Nanobody replacements at the interface with a SlmA-like domain protein

The target was a tetracyclin repressor SlmA-like C-terminal domain-containing protein, with this sequence: MTTAAAELETEVRRLRIRIISLTTAQLDEAAPPAASRRAAIREALTEFSQVGSEARPVPELADQNLADQVVVLLEHGLRSARTLPEPDRENRIDTLTEAAVRLRRTLA

The starting nanobody had this sequence: EVQLVESGGGLVQPGGSLRLSCAASGRTSSIKIMAWYRQAPGKGRELVAGISDDGSTNYADSVKGRFTISRDNAKNTLYLQMNSLRPEDTAVYYCAAILSGRFSGVVVAESFYVYWGQGTLVTVSS

Structure prediction before any mutation:
Amino acid sequence: MTTAAAELETEVRRLRIRIISLTTAQLDEAAPPAASRRAAIREALTEFSQVGSEARPVPELADQNLADQVVVLLEHGLRSARTLPEPDRENRIDTLTEAAVRLRRTLA
Amino acid sequence: EVQLVESGGGLVQPGGSLRLSCAASGRTSSIKIMAWYRQAPGKGRELVAGISDDGSTNYADSVKGRFTISRDNAKNTLYLQMNSLRPEDTAVYYCAAILSGRFSGVVVAESFYVYWGQGTLVTVSS
């Protein structure tokens, strides 16, 4: 049985691989309900911060930084969750995983 | 992670009944909300019914009074009892689940369901 933390770590790797493979043109393509894949990623970064970083503002950086920003915020969210007692720990990890999977599907 | 497998679909005449099942495996004790969605050919996917871990339910208007969602936690199985079936109920029916406790009820947008079964076909035809 895969733990909640291991599942999130897997989704982080999947997202990194997907995002680094996208060209500028592919980032500009519509990704409903988002206006573009780029917009979907930036919206997800905000959500990752809301869940795992107390809604700290996420800097709007150039496209080449998007994958790193996803990894940083999801890994920070995982570390933050590990400071919580159960069931809050698992609930936060699952919330981050569900947000990560939703982004990955939007970027497909 | 949770795996969901639907069964019970088939061909039925108008006015008939079917019971769909969705067997859940994996981290099933963590499931907070489950739902049935359906997708008719050429149409978008729509909510049929949802149920939360506290027993709250909601139904699409088109199925109220005819369909009943229920959940057997001991068997980790979600059910949809479908009565008085009509041709417009023809669709692939999907089971979906949410594990996070961020929602305080059962009404949740489709995009928040990240665990899905592969679907079971229901055909209502003479």

The site was mostly helical and strongly acidic. The target's Glu7, Glu90 and Asp94 clustered opposite the binder's CDR1, while CDR3 ran along the target from Asn91 past Glu98 to a basic end at Arg102 and Arg105, also reaching Glu47. Residues are numbered sequentially along each chain, with no antibody scheme, and both chains had an Arg102. All structures were modelled, and the effects on binding were estimated from them without any experimental test.

The first mutant changed the binder's arginine 27 to leucine and glycine 101 to lysine, and was computed to be unfavorable relative to the starting design. Arg27 had formed salt bridges with the target's Glu7, Glu90 and Asp94, which leucine cannot make, and the Gly101 backbone had hydrogen-bonded to target Asn91. The mutant could not be placed reliably, so its own contacts were unknown.

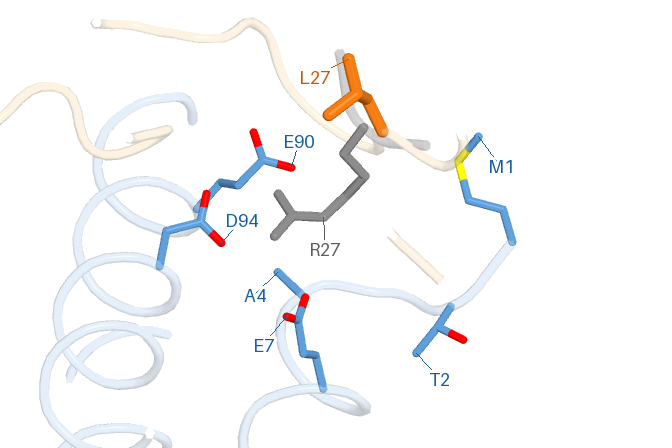
Arginine 27 to leucine is overlaid on the earlier pose, with the old side chain gray, the new one orange and target residues, including Glu7, Glu90 and Asp94, blue. The close-ups each come from a single predicted structure, whose polar contacts are dashed; only those that persist from model to model count as bonds in the text.

Changing serine 100 to leucine and arginine 102 to tyrosine was predicted to destabilize the complex. Ser100 had rested against the target's Glu98, and the binder's Arg102 had paired with target Glu47. No dependable pose emerged, but added bulk and lost positive charge both seemed poor matches for these carboxylates.

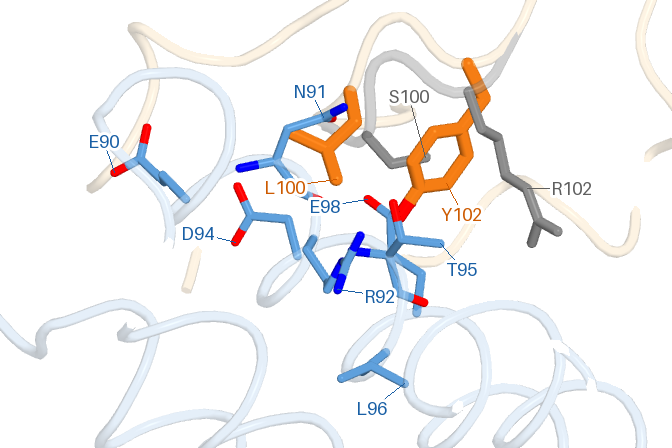
Serine 100 to leucine and arginine 102 to tyrosine are overlaid near the target's Asp94, Thr95 and Glu98.

With valine 114 to glutamine and tyrosine 115 to arginine, the modelled interaction got weaker. Val114 had nestled against the target's Glu98 and Val101, and Tyr115 had hydrogen-bonded to target Glu7. The new contacts were uncertain. Glutamine may have spoiled a small nonpolar contact, and offering an arginine near an acid did not rescue the pair.

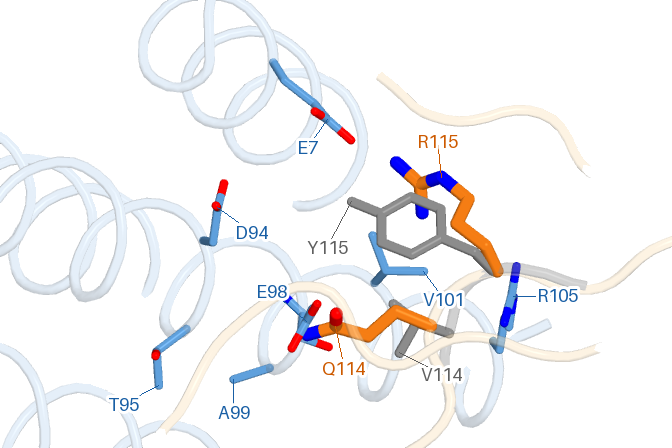
Valine 114 to glutamine and tyrosine 115 to arginine are overlaid near the target's Glu7, Glu98 and Val101.

A mutant combining arginine 27 to tyrosine, leucine 99 to asparagine and arginine 102 to serine was predicted to be damaging. It removed both salt-bridging arginines along with the leucine that lay against the target's Asp94. Its placement was unresolved, plausibly because so much charge complementarity had gone.

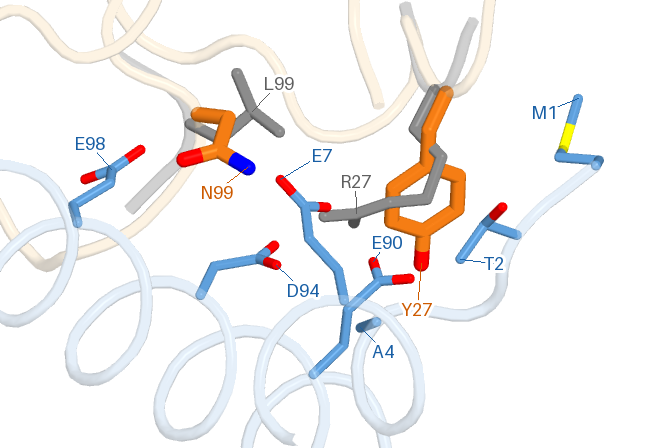
Arginine 27 to tyrosine and leucine 99 to asparagine are overlaid near the target's Glu7, Asp94 and Glu98.

Serine 100 to glycine with glycine 101 to lysine was computed to be unfavorable. The original residues had made backbone hydrogen bonds to the target's Glu98 and Asn91, respectively. Such bonds depend on loop shape, which moving a flexible glycine and adding a long lysine could have altered, though the model was too uncertain to show this.

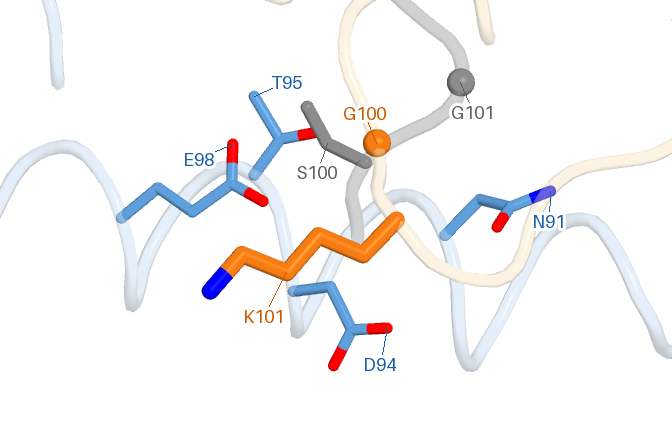
Serine 100 to glycine and glycine 101 to lysine are shown with the target's Asn91, Asp94, Thr95 and Glu98.

The replacements arginine 102 to valine and valine 114 to glutamine weakened the modelled interaction. Valine could not reproduce the arginine's salt bridge to the target's Glu47, and glutamine put a polar amide where Val114 had met target Val101. With no trustworthy pose, either change could have been responsible.

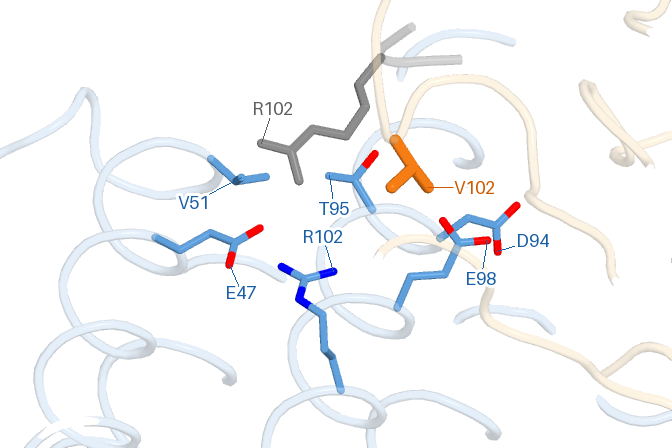
Arginine 102 to valine is overlaid near the target's Glu47, Val51 and Thr95.

Arginine 27 to glutamate, together with serine 100 to threonine, was predicted to destabilize the complex. The binding geometry was not established, but repulsion seemed likely, since a negative charge replaced the positive one facing the target's Glu7, Glu90 and Asp94. The effect of threonine's extra methyl group near target Glu98 could not be separated out.

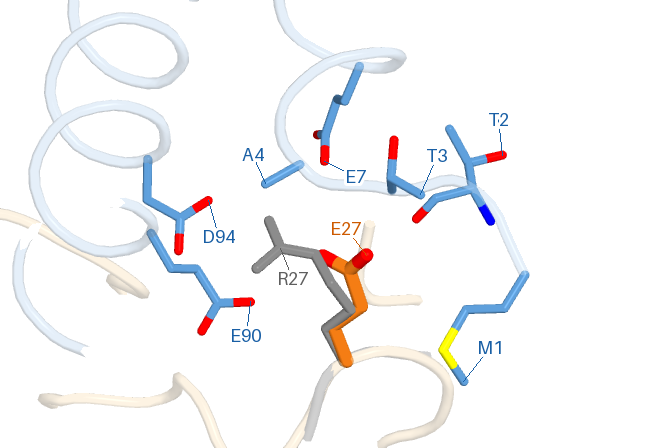
Arginine 27 to glutamate is overlaid near the target's Glu7, Glu90 and Asp94.

The next mutant carried leucine 99 to threonine, glycine 101 to glutamate and valine 114 to isoleucine, and was computed to be unfavorable. Leu99 had touched the target's Asp94, and Val114 its Glu98 and Val101. No new contacts could be assigned. Bringing another acid to this surface was one plausible cause, and altered packing was another.

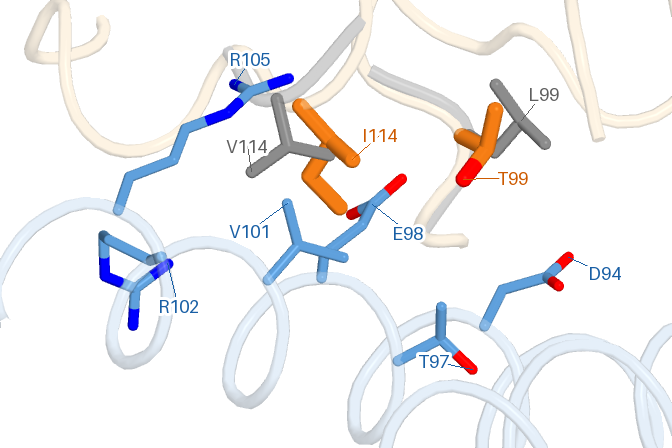
Leucine 99 to threonine and valine 114 to isoleucine are overlaid near the target's Asp94, Glu98 and Val101.

Changing serine 30 to histidine and tyrosine 113 to alanine was predicted to be damaging. Ser30 had hydrogen-bonded to the target's Glu90, whereas Tyr113 had only grazed target Arg105. The mutant found no reliable orientation. Histidine may have fitted poorly in place of a small hydroxyl, or the tyrosine may have supported the loop itself.

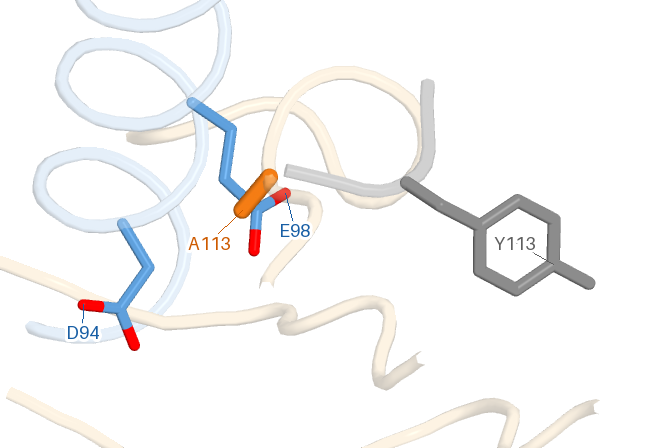
Tyrosine 113 to alanine is overlaid near the target's Asp94 and Glu98.

After arginine 27 to asparagine and tyrosine 115 to arginine, the modelled interaction was weaker. Both original residues had engaged the target's Glu7. Although the new arrangement was uncertain, the result suggested that an arginine at 115 could not simply stand in for the one at 27, even with net charge preserved.

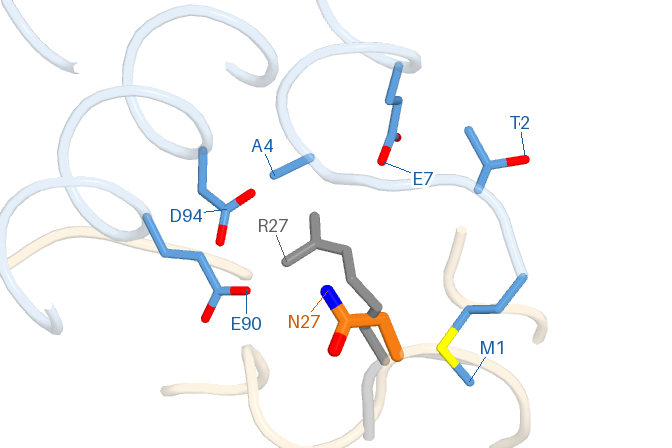
Arginine 27 to asparagine is overlaid near the target's Ala4, Glu7, Glu90 and Asp94.

Arginine 27 to tyrosine, serine 100 to phenylalanine and arginine 102 to lysine were together computed to be unfavorable. Aromatic rings replaced residues that had met the target's acidic cluster and Glu98, and no credible pose resulted. Lysine kept the charge that had paired with target Glu47, but could not be judged in this company. The starting design was still the running best.

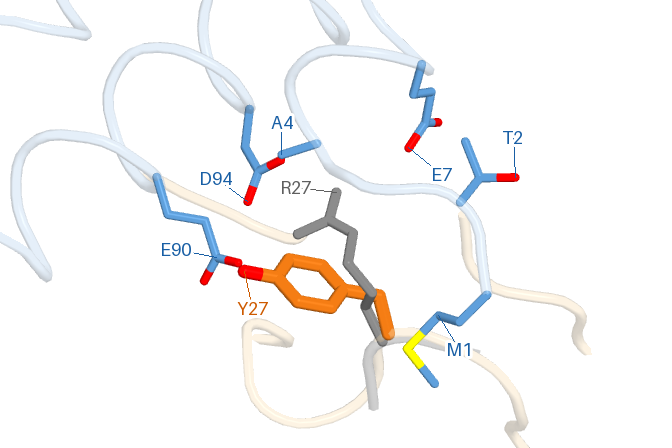
Arginine 27 to tyrosine is overlaid near the target's Glu7, Glu90 and Asp94.

Lysine 32 to arginine with glycine 101 to asparagine was predicted to stabilize the complex greatly, and this mutant became the running best. Lys32 had made no lasting contact, whereas Arg32 hydrogen-bonded to the target's Asn91. Asn101 lay against that same residue, in place of glycine's backbone hydrogen bond. Both new side chains suit a polar amide, and neither was tested alone.

Contacts also shifted elsewhere. The binder's Glu1 gained a hydrogen bond between its backbone and that of target Thr2, Ser100 now hydrogen-bonded to target Thr95, and the binder's Arg102 paired with target Glu98 as well as Glu47. Part of the gain may therefore have come from a better seating of the whole interface.

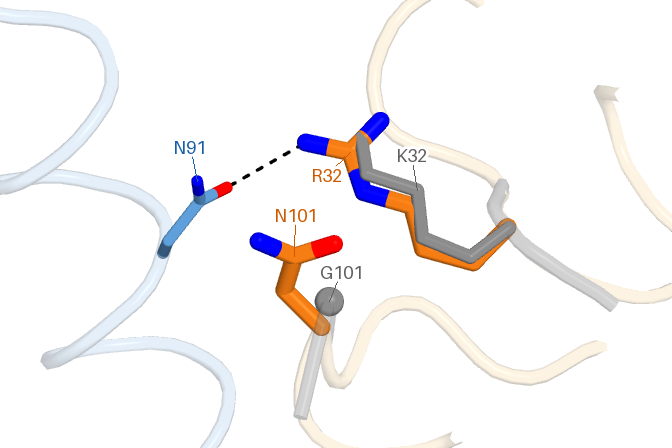
Lysine 32 to arginine and glycine 101 to asparagine are shown with the target's Asn91.

On this background, leucine 99 to tyrosine, asparagine 101 to alanine and arginine 102 to serine were predicted to be severely damaging. Serine could not keep the salt bridges to the target's Glu47 and Glu98, alanine offered less surface to target Asn91, and tyrosine added bulk near target Asp94. Any of these might explain why the mutant could not be positioned with confidence.

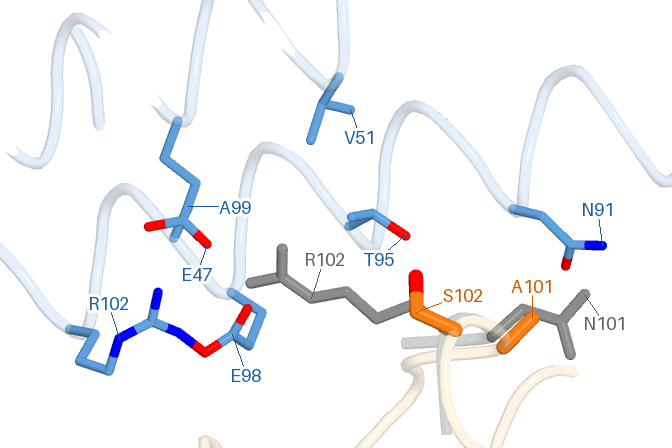
Arginine 102 to serine and asparagine 101 to alanine are overlaid near the target's Glu47, Asn91 and Glu98.

Serine 100 to leucine and arginine 102 to tyrosine, now applied to the running best, made the modelled interaction much weaker. The pair removed the hydroxyl at a position bonded to the target's Thr95 and the charge shared between its Glu47 and Glu98. The pose was again undefined, consistent with a need for polar contacts in this part of CDR3.

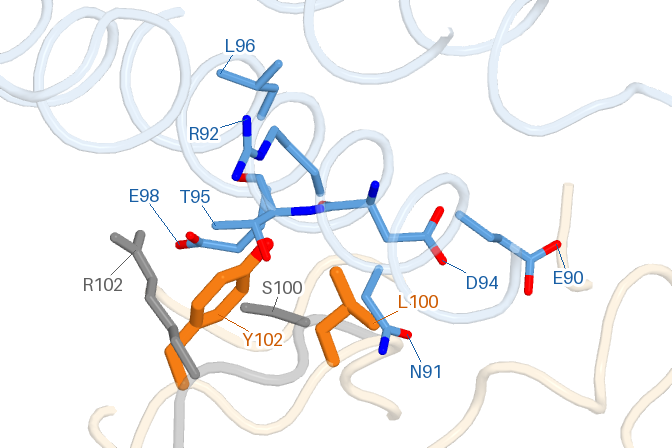
Serine 100 to leucine and arginine 102 to tyrosine are overlaid near the target's Asn91, Thr95 and Glu98.

A mutant with serine 30 to glycine and phenylalanine 112 to isoleucine was computed to be highly unfavorable. Ser30 had bonded to the target's Glu90, and Phe112 had leaned on the target's Glu98 and Arg102. Glycine has no hydroxyl and isoleucine no flat ring, so both contacts may have suffered, although no firm structure was available to confirm it.

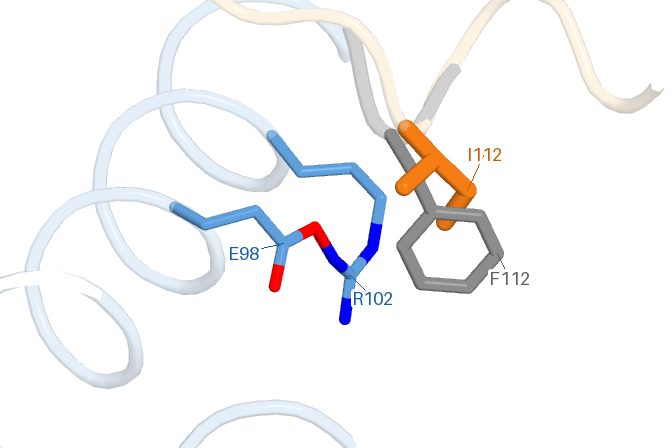
Phenylalanine 112 to isoleucine is overlaid near the target's Glu98 and Arg102.

Arginine 32 to phenylalanine, serine 111 to leucine and valine 114 to leucine were predicted to destabilize the complex strongly. Phenylalanine's side chain could not hydrogen-bond to the target's Asn91. The larger leucines may have crowded the target's Arg102 and Val101, which Ser111 and Val114 had touched, but the mutant's contacts remained undetermined.

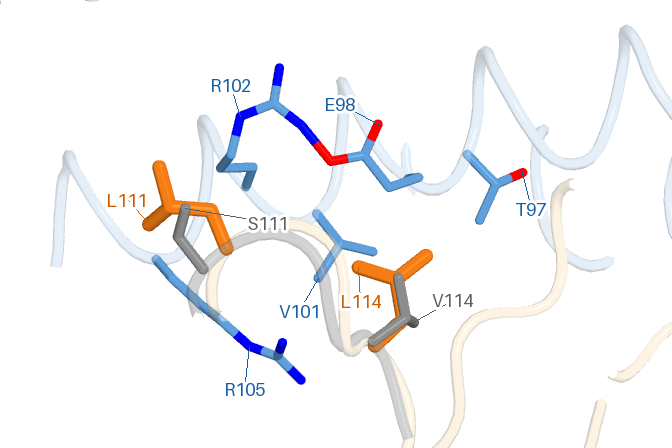
Serine 111 to leucine and valine 114 to leucine are overlaid near the target's Val101, Arg102 and Arg105.

With asparagine 101 to serine, valine 107 to aspartate and serine 111 to threonine, the modelled interaction got stronger, and all three replacements were kept. Ser101 still rested on the target's Asn91 and Thr111 on the target's Arg102, while position 107 had no persistent contact before or after. The binder's Ser100 lost its packing against target Glu98. These contacts did not explain the improvement.

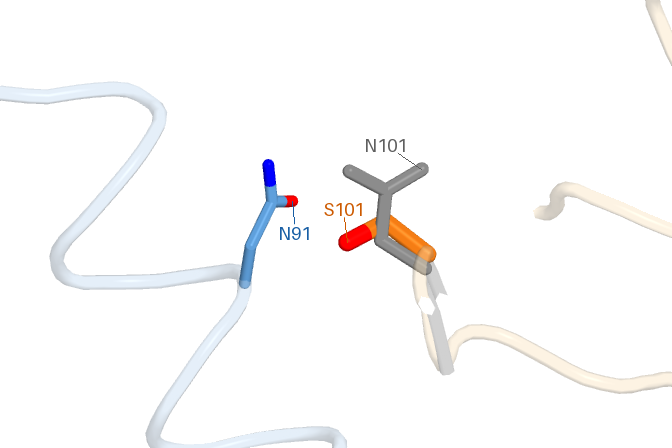
Asparagine 101 to serine is shown with the target's Asn91.

That mutant was the best overall, computed to be far more favorable than the start and modelled with a confident interface. It carried lysine 32 to arginine, glycine 101 to serine, valine 107 to aspartate and serine 111 to threonine, giving this sequence: EVQLVESGGGLVQPGGSLRLSCAASGRTSSIRIMAWYRQAPGKGRELVAGISDDGSTNYADSVKGRFTISRDNAKNTLYLQMNSLRPEDTAVYYCAAILSSRFSGVDVAETFYVYWGQGTLVTVSS

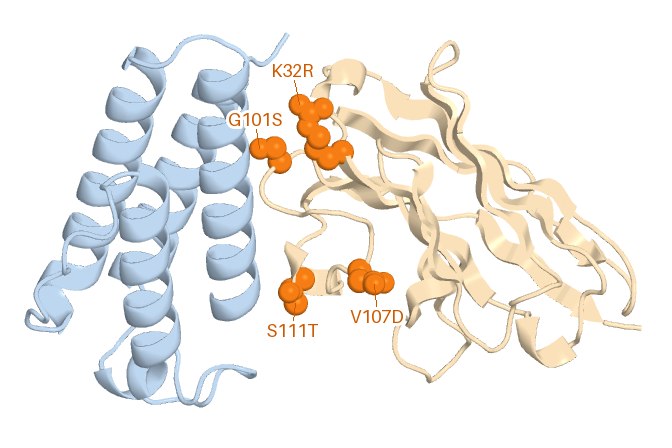
The whole final complex is shown with the target pale blue, the binder pale orange and the side chains that differ from the start as orange spheres.

The predictions favored a binder that met the target's acids with well-placed arginines: Arg27 for Glu7, Glu90 and Asp94, and Arg102 for Glu47 and Glu98. The latter was retained in the best design despite lying near the target's own Arg102. Hydroxyl-bearing residues supplied hydrogen bonds, with Ser30 facing target Glu90, Ser100 target Thr95 and Tyr115 target Glu7. The binder's Leu99, Phe112 and Val114 gave nonpolar packing along the helix, and backbone hydrogen bonds tied positions 113 and 114 to target Arg105. Near target Asn91, the favored designs had a compact, neutral polar residue at 101 together with Arg32, although that arginine's hydrogen bond was not among the final contacts. Serine or threonine suited position 111.

The predictions disfavored mutants that removed either salt-bridging arginine, put a charged residue at 101, or introduced bulky hydrophobic side chains at 100 or 111. Because every mutant combined replacements, these preferences for individual positions remained inferences.